Side-chain swaps in a minibinder against an Escherichia coli ProQ/FinO protein

The target was a ProQ/FinO domain-containing protein from Escherichia coli.

Target sequence: MLLPVKKKKKRRRFPRQPHWTHEFTHDCVEKVKSLFPHLRAEGGGFLPLKIGITNDFAAFLTEHPETELTLDEWSCAISCITTRQVYLQRTAVAGIPRYGLDGLPAGQVSECDALNARRWLAVREQQKLKMKTMQEQSASTEKTER

Starting binder: EYENLSDEELMELMFEIMMDQYGRRYGEEEARRMFRRFERAYEEMSEEEFFEEFFDFFGRYFRRY

The two are predicted to dock like this:
Amino acid sequence: MLLPVKKKKKRRRFPRQPHWTHEFTHDCVEKVKSLFPHLRAEGGGFLPLKIGITNDFAAFLTEHPETELTLDEWSCAISCITTRQVYLQRTAVAGIPRYGLDGLPAGQVSECDALNARRWLAVREQQKLKMKTMQEQSASTEKTER
Amino acid sequence: EYENLSDEELMELMFEIMMDQYGRRYGEEEARRMFRRFERAYEEMSEEEFFEEFFDFFGRYFRRY
Repeated sequence: MLLPVKKKKKRRRFPRQPHWTHEFTHDCVEKVKSLFPHLRAEGGGFLPLKIGITNDFAAFLTEHPETELTLDEWSCAISCITTRQVYLQRTAVAGIPRYGLDGLPAGQVSECDALNARRWLAVREQQKLKMKTMQEQSASTEKTER
Repeated sequence: EYENLSDEELMELMFEIMMDQYGRRYGEEEARRMFRRFERAYEEMSEEEFFEEFFDFFGRYFRRY
């Protein structure tokens, strides 16, 4: 922890795809919504998706080369969609059906997946609580280091 | 829905996520190594940056979909 400061500028600690900006991600999600409106859920976000649906999309692209959504854009959108709070809440219950690219049921949320979703929800809630606390401390004072 | 967790409780929760998703794919030894990187990051980064990195890592690299 001490050493990286001496020789070079701070680097990203974990790999990223730099072109997946917030704006790019938003556009990708909108494209998926437009192409697959039947996968959208009432109340916002998406229905629980089939495990392996990305392979189905790849096959879809080979049969529909005119599609204006690349595999990279799909991956970006799915990464965002499946980590949103509303999606995690929807998948936190085992036995809930998953839906394939065609909109038909394809598997279910397993007990393990539901447990994992509940863990992610807990992390999301802690993120919110800690951010709220930091904002309140900054608003009242501007001294202590974080 | 949730109460404020201690740092230890939060790290335990994130460890469970790491083992379930990363460990299942790459093995427990690799998952423990990766988790130690996140533990160190938690101490070195702002909390805002840390959570963004954690979610981004899993959202970008561990798509079961």

All structures and effects came from comparing predicted interfaces, and none was measured.

The first variant made the swap E47L in the binder's third helix, where Glu47 lay against the target's Lys130. It was predicted to come out ahead of the starting design and became the current lead. Leu47 kept that contact, and the binder's Asn4, Leu5 and Leu10 also engaged Lys130. Leucine may have suited the hydrocarbon stem of the lysine, with which the glutamate had formed no salt bridge.

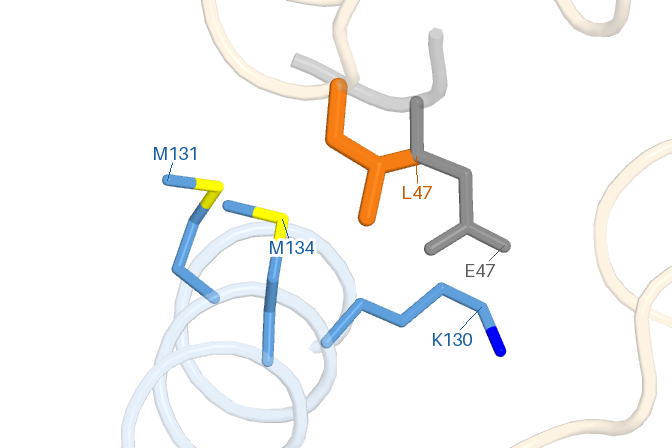
E47L beside the target's Lys130, Met131 and Met134, with the old side chain gray, the new one orange and target residues blue. Only one of the repeated predictions is pictured each time, with dashes for its possible hydrogen bonds; the text goes by what most predictions agree on, which may be fewer bonds.

N4L changed the binder's opening loop, where Asn4 touched the target's Leu129 and hydrogen-bonded to Lys130. Modelled binding was essentially unchanged, so the current lead stayed. Leu4 rested on both residues, and the added nonpolar contact perhaps offset the lost hydrogen bond.

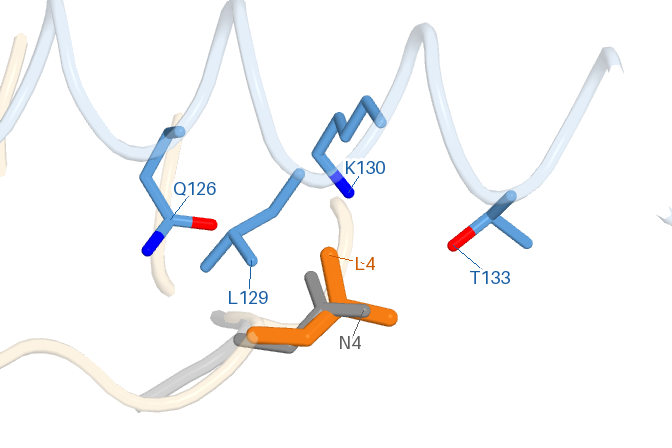
N4L with the target's Gln126, Leu129, Lys130 and Thr133.

D7F and F55Y came together. Asp7, in the first helix, formed a salt bridge with the target's Lys130, while Phe55, in the third, sat against Trp120, Val123 and Arg124. According to the model, the pair likely diminished binding greatly, and it was dropped. The binder could not be placed reliably. Losing the charge pair or pushing a hydroxyl into a nonpolar patch could each have been responsible.

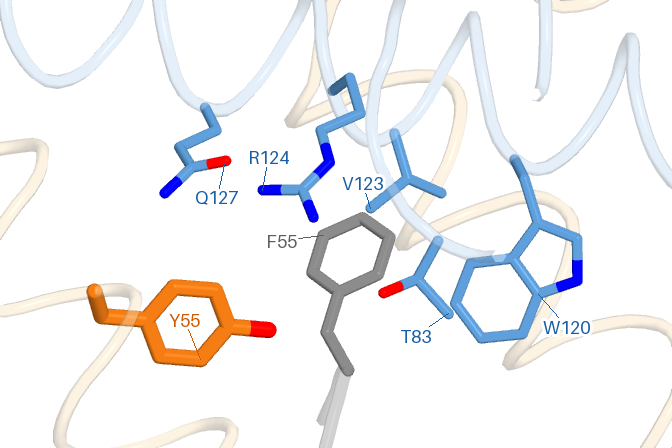
F55Y, overlaid on the earlier pose, near the target's Trp120, Val123 and Arg124.

Y42W and F54K replaced Tyr42, a second-helix residue that grazed the target's Lys130, and Phe54, which leaned on its Trp120 and Val123. Predicted binding went down against the current lead, which was retained. Neither new residue held a steady contact, and the binder shifted, losing contacts along its opening loop. Lysine was plausibly a poor substitute on a hydrophobic surface, though Trp42 may have contributed.

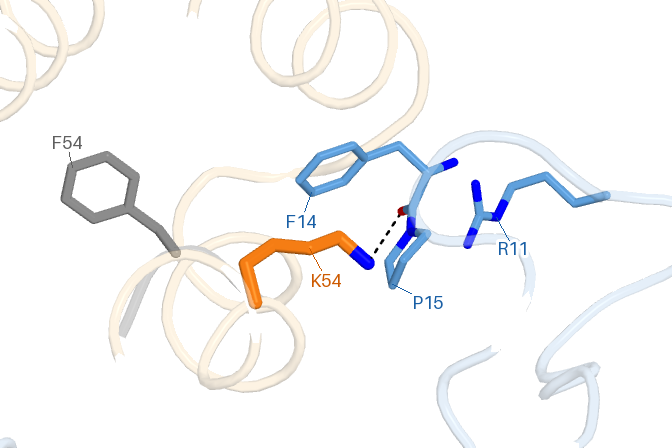
F54K, with the old binder overlaid on the new pose, near the target's Arg11, Phe14 and Pro15.

F54W and F58M altered neighbouring third-helix phenylalanines that both touched the target's Trp120, with Phe54 also reaching Val123. The variant was predicted to bind more tightly and became the current lead. Met58 stayed on Trp120, whereas Trp54 only brushed Val123. Flexible methionine may have fitted the indole ring better, but the contacts did not explain the gain.

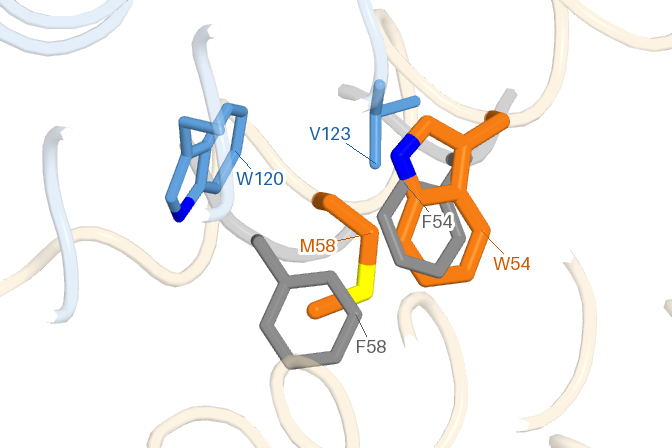
F54W and F58M with the target's Trp120 and Val123.

G59P and R63F lay toward the binder's C-terminus. Gly59 skimmed the target's Ser79, Thr83 and Trp120, and Arg63 had no stable partner. Incorporating both was expected to boost affinity, and they were carried forward. Pro59 settled against the target's Thr83 and Trp120, and Phe63 against Thr83, Leu88, Asn116 and Trp120. Together the rings probably covered underused nonpolar surface between target helices.

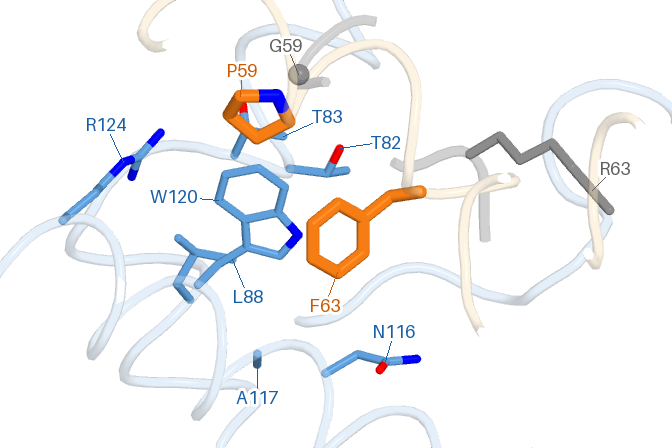
G59P and R63F, with the old binder overlaid on the new pose, near the target's Thr83, Leu88, Asn116 and Trp120.

S6N and M14I changed Ser6, a loop residue just within reach of the target's Lys130, and first-helix Met14, which rested on Val123. The prediction put this variant far behind the current lead, and it was discarded. Asn6 remained peripheral and Ile14 touched the target's Trp120 and Val123, but the binder's Asp56 and Arg60 lost hydrogen bonds. Branched isoleucine may have disturbed the seating of the helices, although the local contacts gave little sign of it.

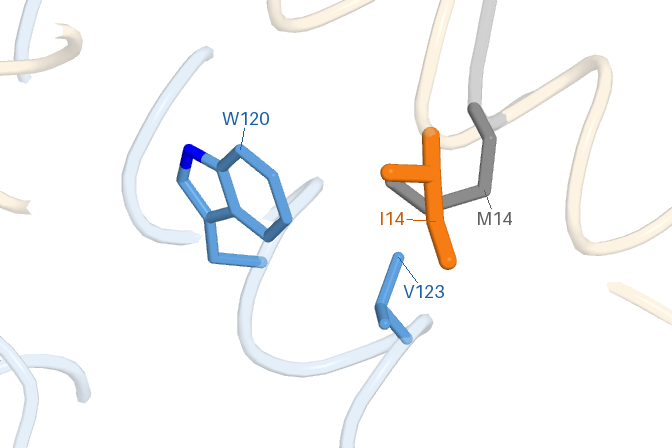
M14I with the target's Trp120 and Val123.

I17L and S46P involved first-helix Ile17, which contacted the target's Arg119 and Trp120, and Ser46, a loop residue with no lasting target contact. The pair strengthened modelled binding and gave the new current lead. Leu17 additionally reached the target's Asn116, while Pro46 stayed off the interface. Leucine, branching farther from the backbone, may have fitted better, and proline may have steadied the turn into the third helix.

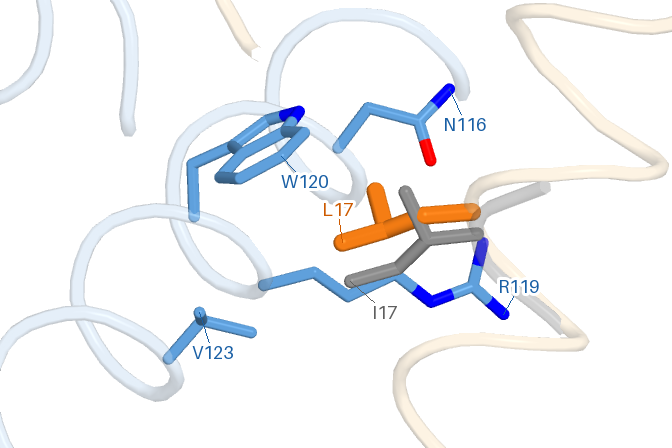
I17L with the target's Asn116, Arg119, Trp120 and Val123.

L17I and F62M undid one of those swaps and altered the end of the third helix. Leu17 touched the target's Asn116, Arg119 and Trp120, and Phe62 touched Trp120. The model suggested that binding likely diminished, so neither swap was kept. Met62 preserved its contact, but Ile17 no longer reached Asn116, and the binder's Leu13 and Glu16 stopped packing against Arg119. This again pointed toward leucine at 17, though neither comparison isolated it.

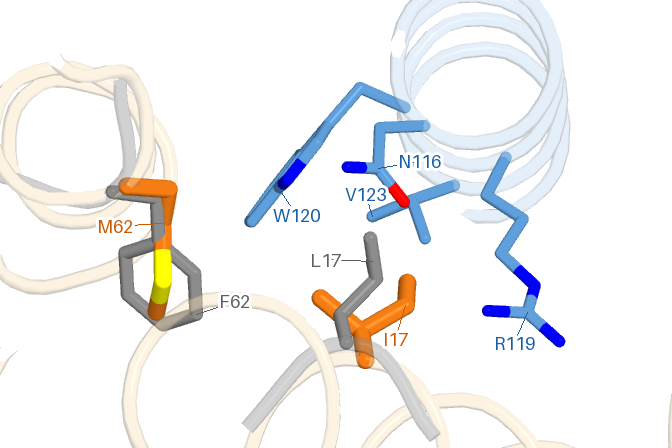
L17I and F62M with the target's Asn116, Arg119, Trp120 and Val123.

Y22L and Y42D removed two binder tyrosines that made only glancing contact, Tyr22 with the target's Phe14 and Tyr42 with Lys130. Computed binding fell far below that of the current lead, which stood. No dependable pose emerged. Such marginal contacts could hardly explain this, so the rings may have supported the binder's own fold.

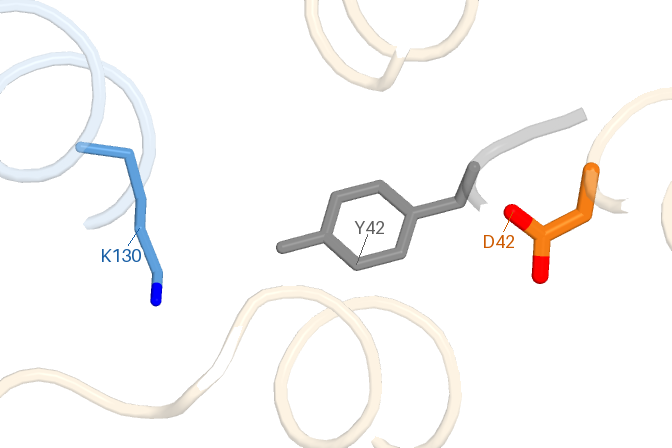
Y42D with the target's Lys130.

Q21E was a single swap in the first helix, where Gln21 lay against the target's Asn116 and hydrogen-bonded to Trp120. The variant was predicted to bind much more loosely and was set aside. Glu21 hydrogen-bonded to Asn116 instead, and several binder contacts with the target's N-terminal loop rearranged. Since the two side chains are nearly the same size, the site apparently preferred a neutral amide to a charge.

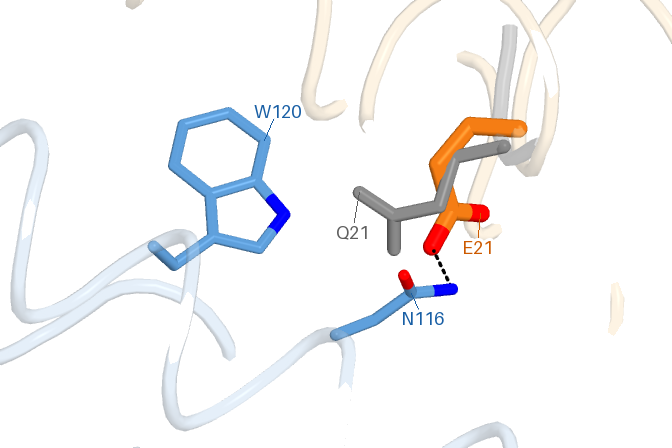
Q21E with the target's Asn116 and Trp120.

Q21R and F63L changed that same glutamine, partner to the target's Asn116 and Trp120, along with Phe63, which covered Thr83, Leu88 and Trp120. Incorporating them was expected to reduce affinity sharply, and the current lead was kept. Arg21 formed a salt bridge with the target's Asp113, and Leu63 touched only Ser79. Both had left Trp120, a loss that the new charge pair seemingly could not repay.

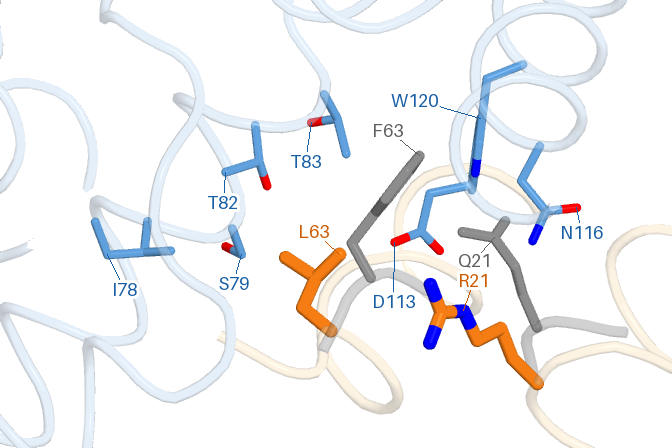
Q21R and F63L with the target's Ser79, Thr83, Asp113, Asn116 and Trp120.

E3A trimmed a residue in the binder's opening loop that scarcely met the target's Gln126 and Leu129. It came out about level with the current lead in the prediction and was not adopted. Ala3 hydrogen-bonded to Gln126 through its backbone, suggesting that the glutamate side chain had added little.

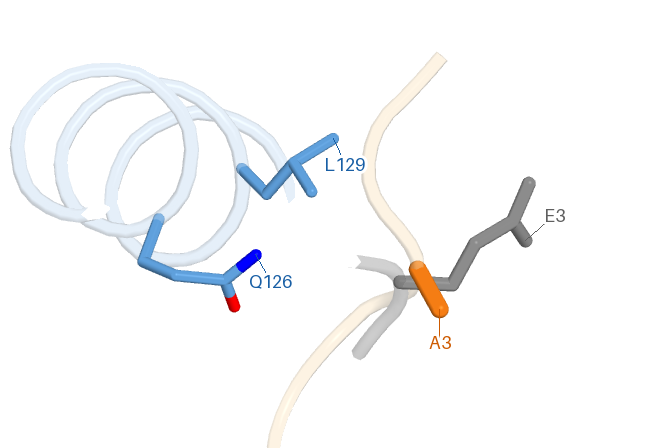
E3A with the target's Gln126 and Leu129.

L17W and F62I replaced Leu17, seated on the target's Asn116, Arg119 and Trp120, and Phe62, another neighbour of Trp120. They greatly weakened predicted binding and were not carried forward. The model found no convincing arrangement of the complex. Tryptophan may have been too bulky, or isoleucine a poor stand-in for the flat ring.

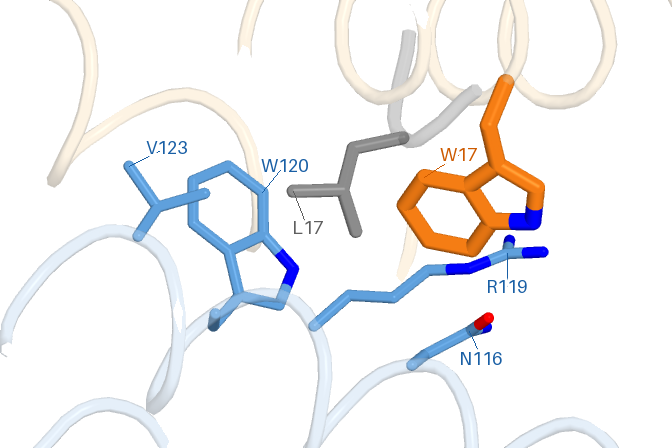
L17W with the target's Asn116, Arg119, Trp120 and Val123.

L17W was then paired with F57Y, changing the same leucine and a third-helix phenylalanine that lay on the target's Arg16. By the model's account, binding likely diminished severely, leaving the current lead in place. The pose was again unresolved. As the shared swap, Trp17 was the stronger suspect, though it was never tried alone.

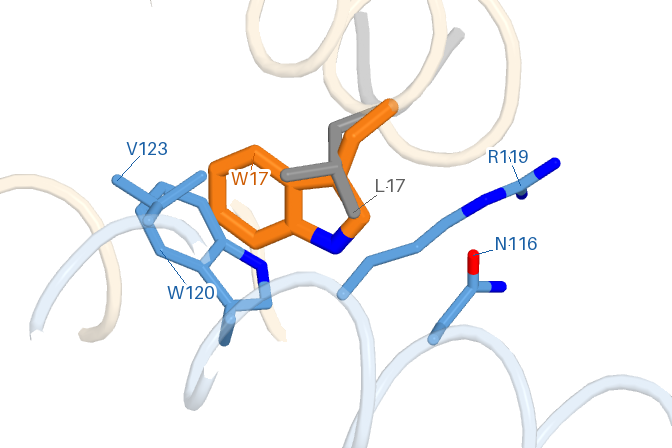
L17W, overlaid on the earlier pose, near the target's Asn116, Arg119, Trp120 and Val123.

L17R and R24L exchanged Leu17, on the target's Asn116, Arg119 and Trp120, and first-helix Arg24, which just reached Cys112. Predicted binding was far down, and the variant was dropped. No reliable placement was found. Arginine at 17 would have brought bulk and a like charge beside the target's Arg119, although an effect of Leu24 could not be excluded.

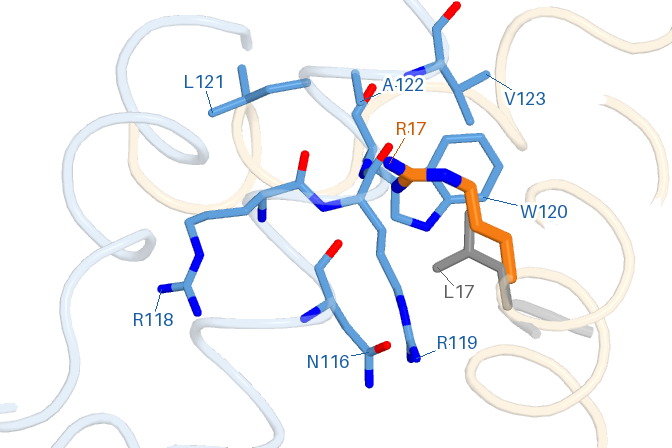
L17R, overlaid on the earlier pose, near the target's Asn116, Arg119, Trp120 and Val123.

The best design overall carried I17L, S46P, E47L, F54W, F58M, G59P and R63F. It was predicted to bind far better than the starting design, with a confidently modelled interface.

Final binder: EYENLSDEELMELMFELMMDQYGRRYGEEEARRMFRRFERAYEEMPLEEFFEEWFDFMPRYFFRY

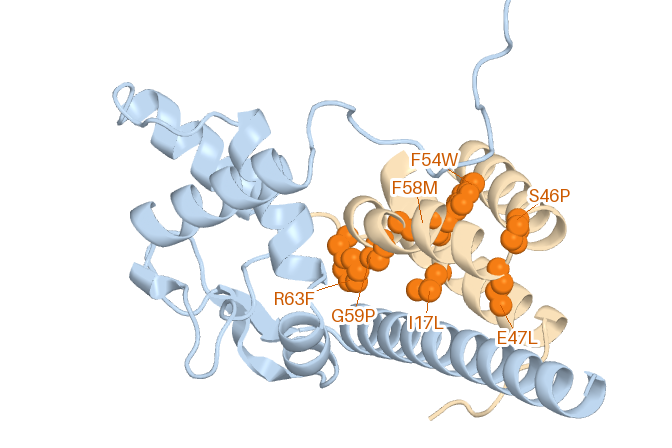
The final complex, with the target pale blue, the binder pale orange and side chains differing from the start as orange spheres.

The predictions favored a mostly nonpolar collar around the target's Trp120, supplied by the binder's Met14, Leu17, Met58, Pro59, Phe62 and Phe63, with neutral Gln21 adding a hydrogen bond. Position 17 fared best as leucine, and 63 as an aromatic ring that also reached the target's Thr83 and Leu88. Leu47 suited the stem of the target's Lys130, and Trp54 ended up along its loop from Arg12 to Phe14. Acidic binder residues met the target's positive charges, Asp7 pairing with Lys130, Glu16 and Asp20 with Arg119, and Glu53 with Arg13. The binder's Tyr65 nestled among the target's Leu49, Ile51, Ile53, Ile78 and Tyr87, though it was never varied.

Binder positions 3 and 4 tolerated the swaps tried. The clearest thing to avoid was a charge at 21, especially glutamate. On the weaker evidence of paired swaps, the predictions also disfavored tryptophan or arginine at 17, lysine at 54, isoleucine at 14, replacing Asp7 or Phe55, and removing the tyrosines at 22 and 42.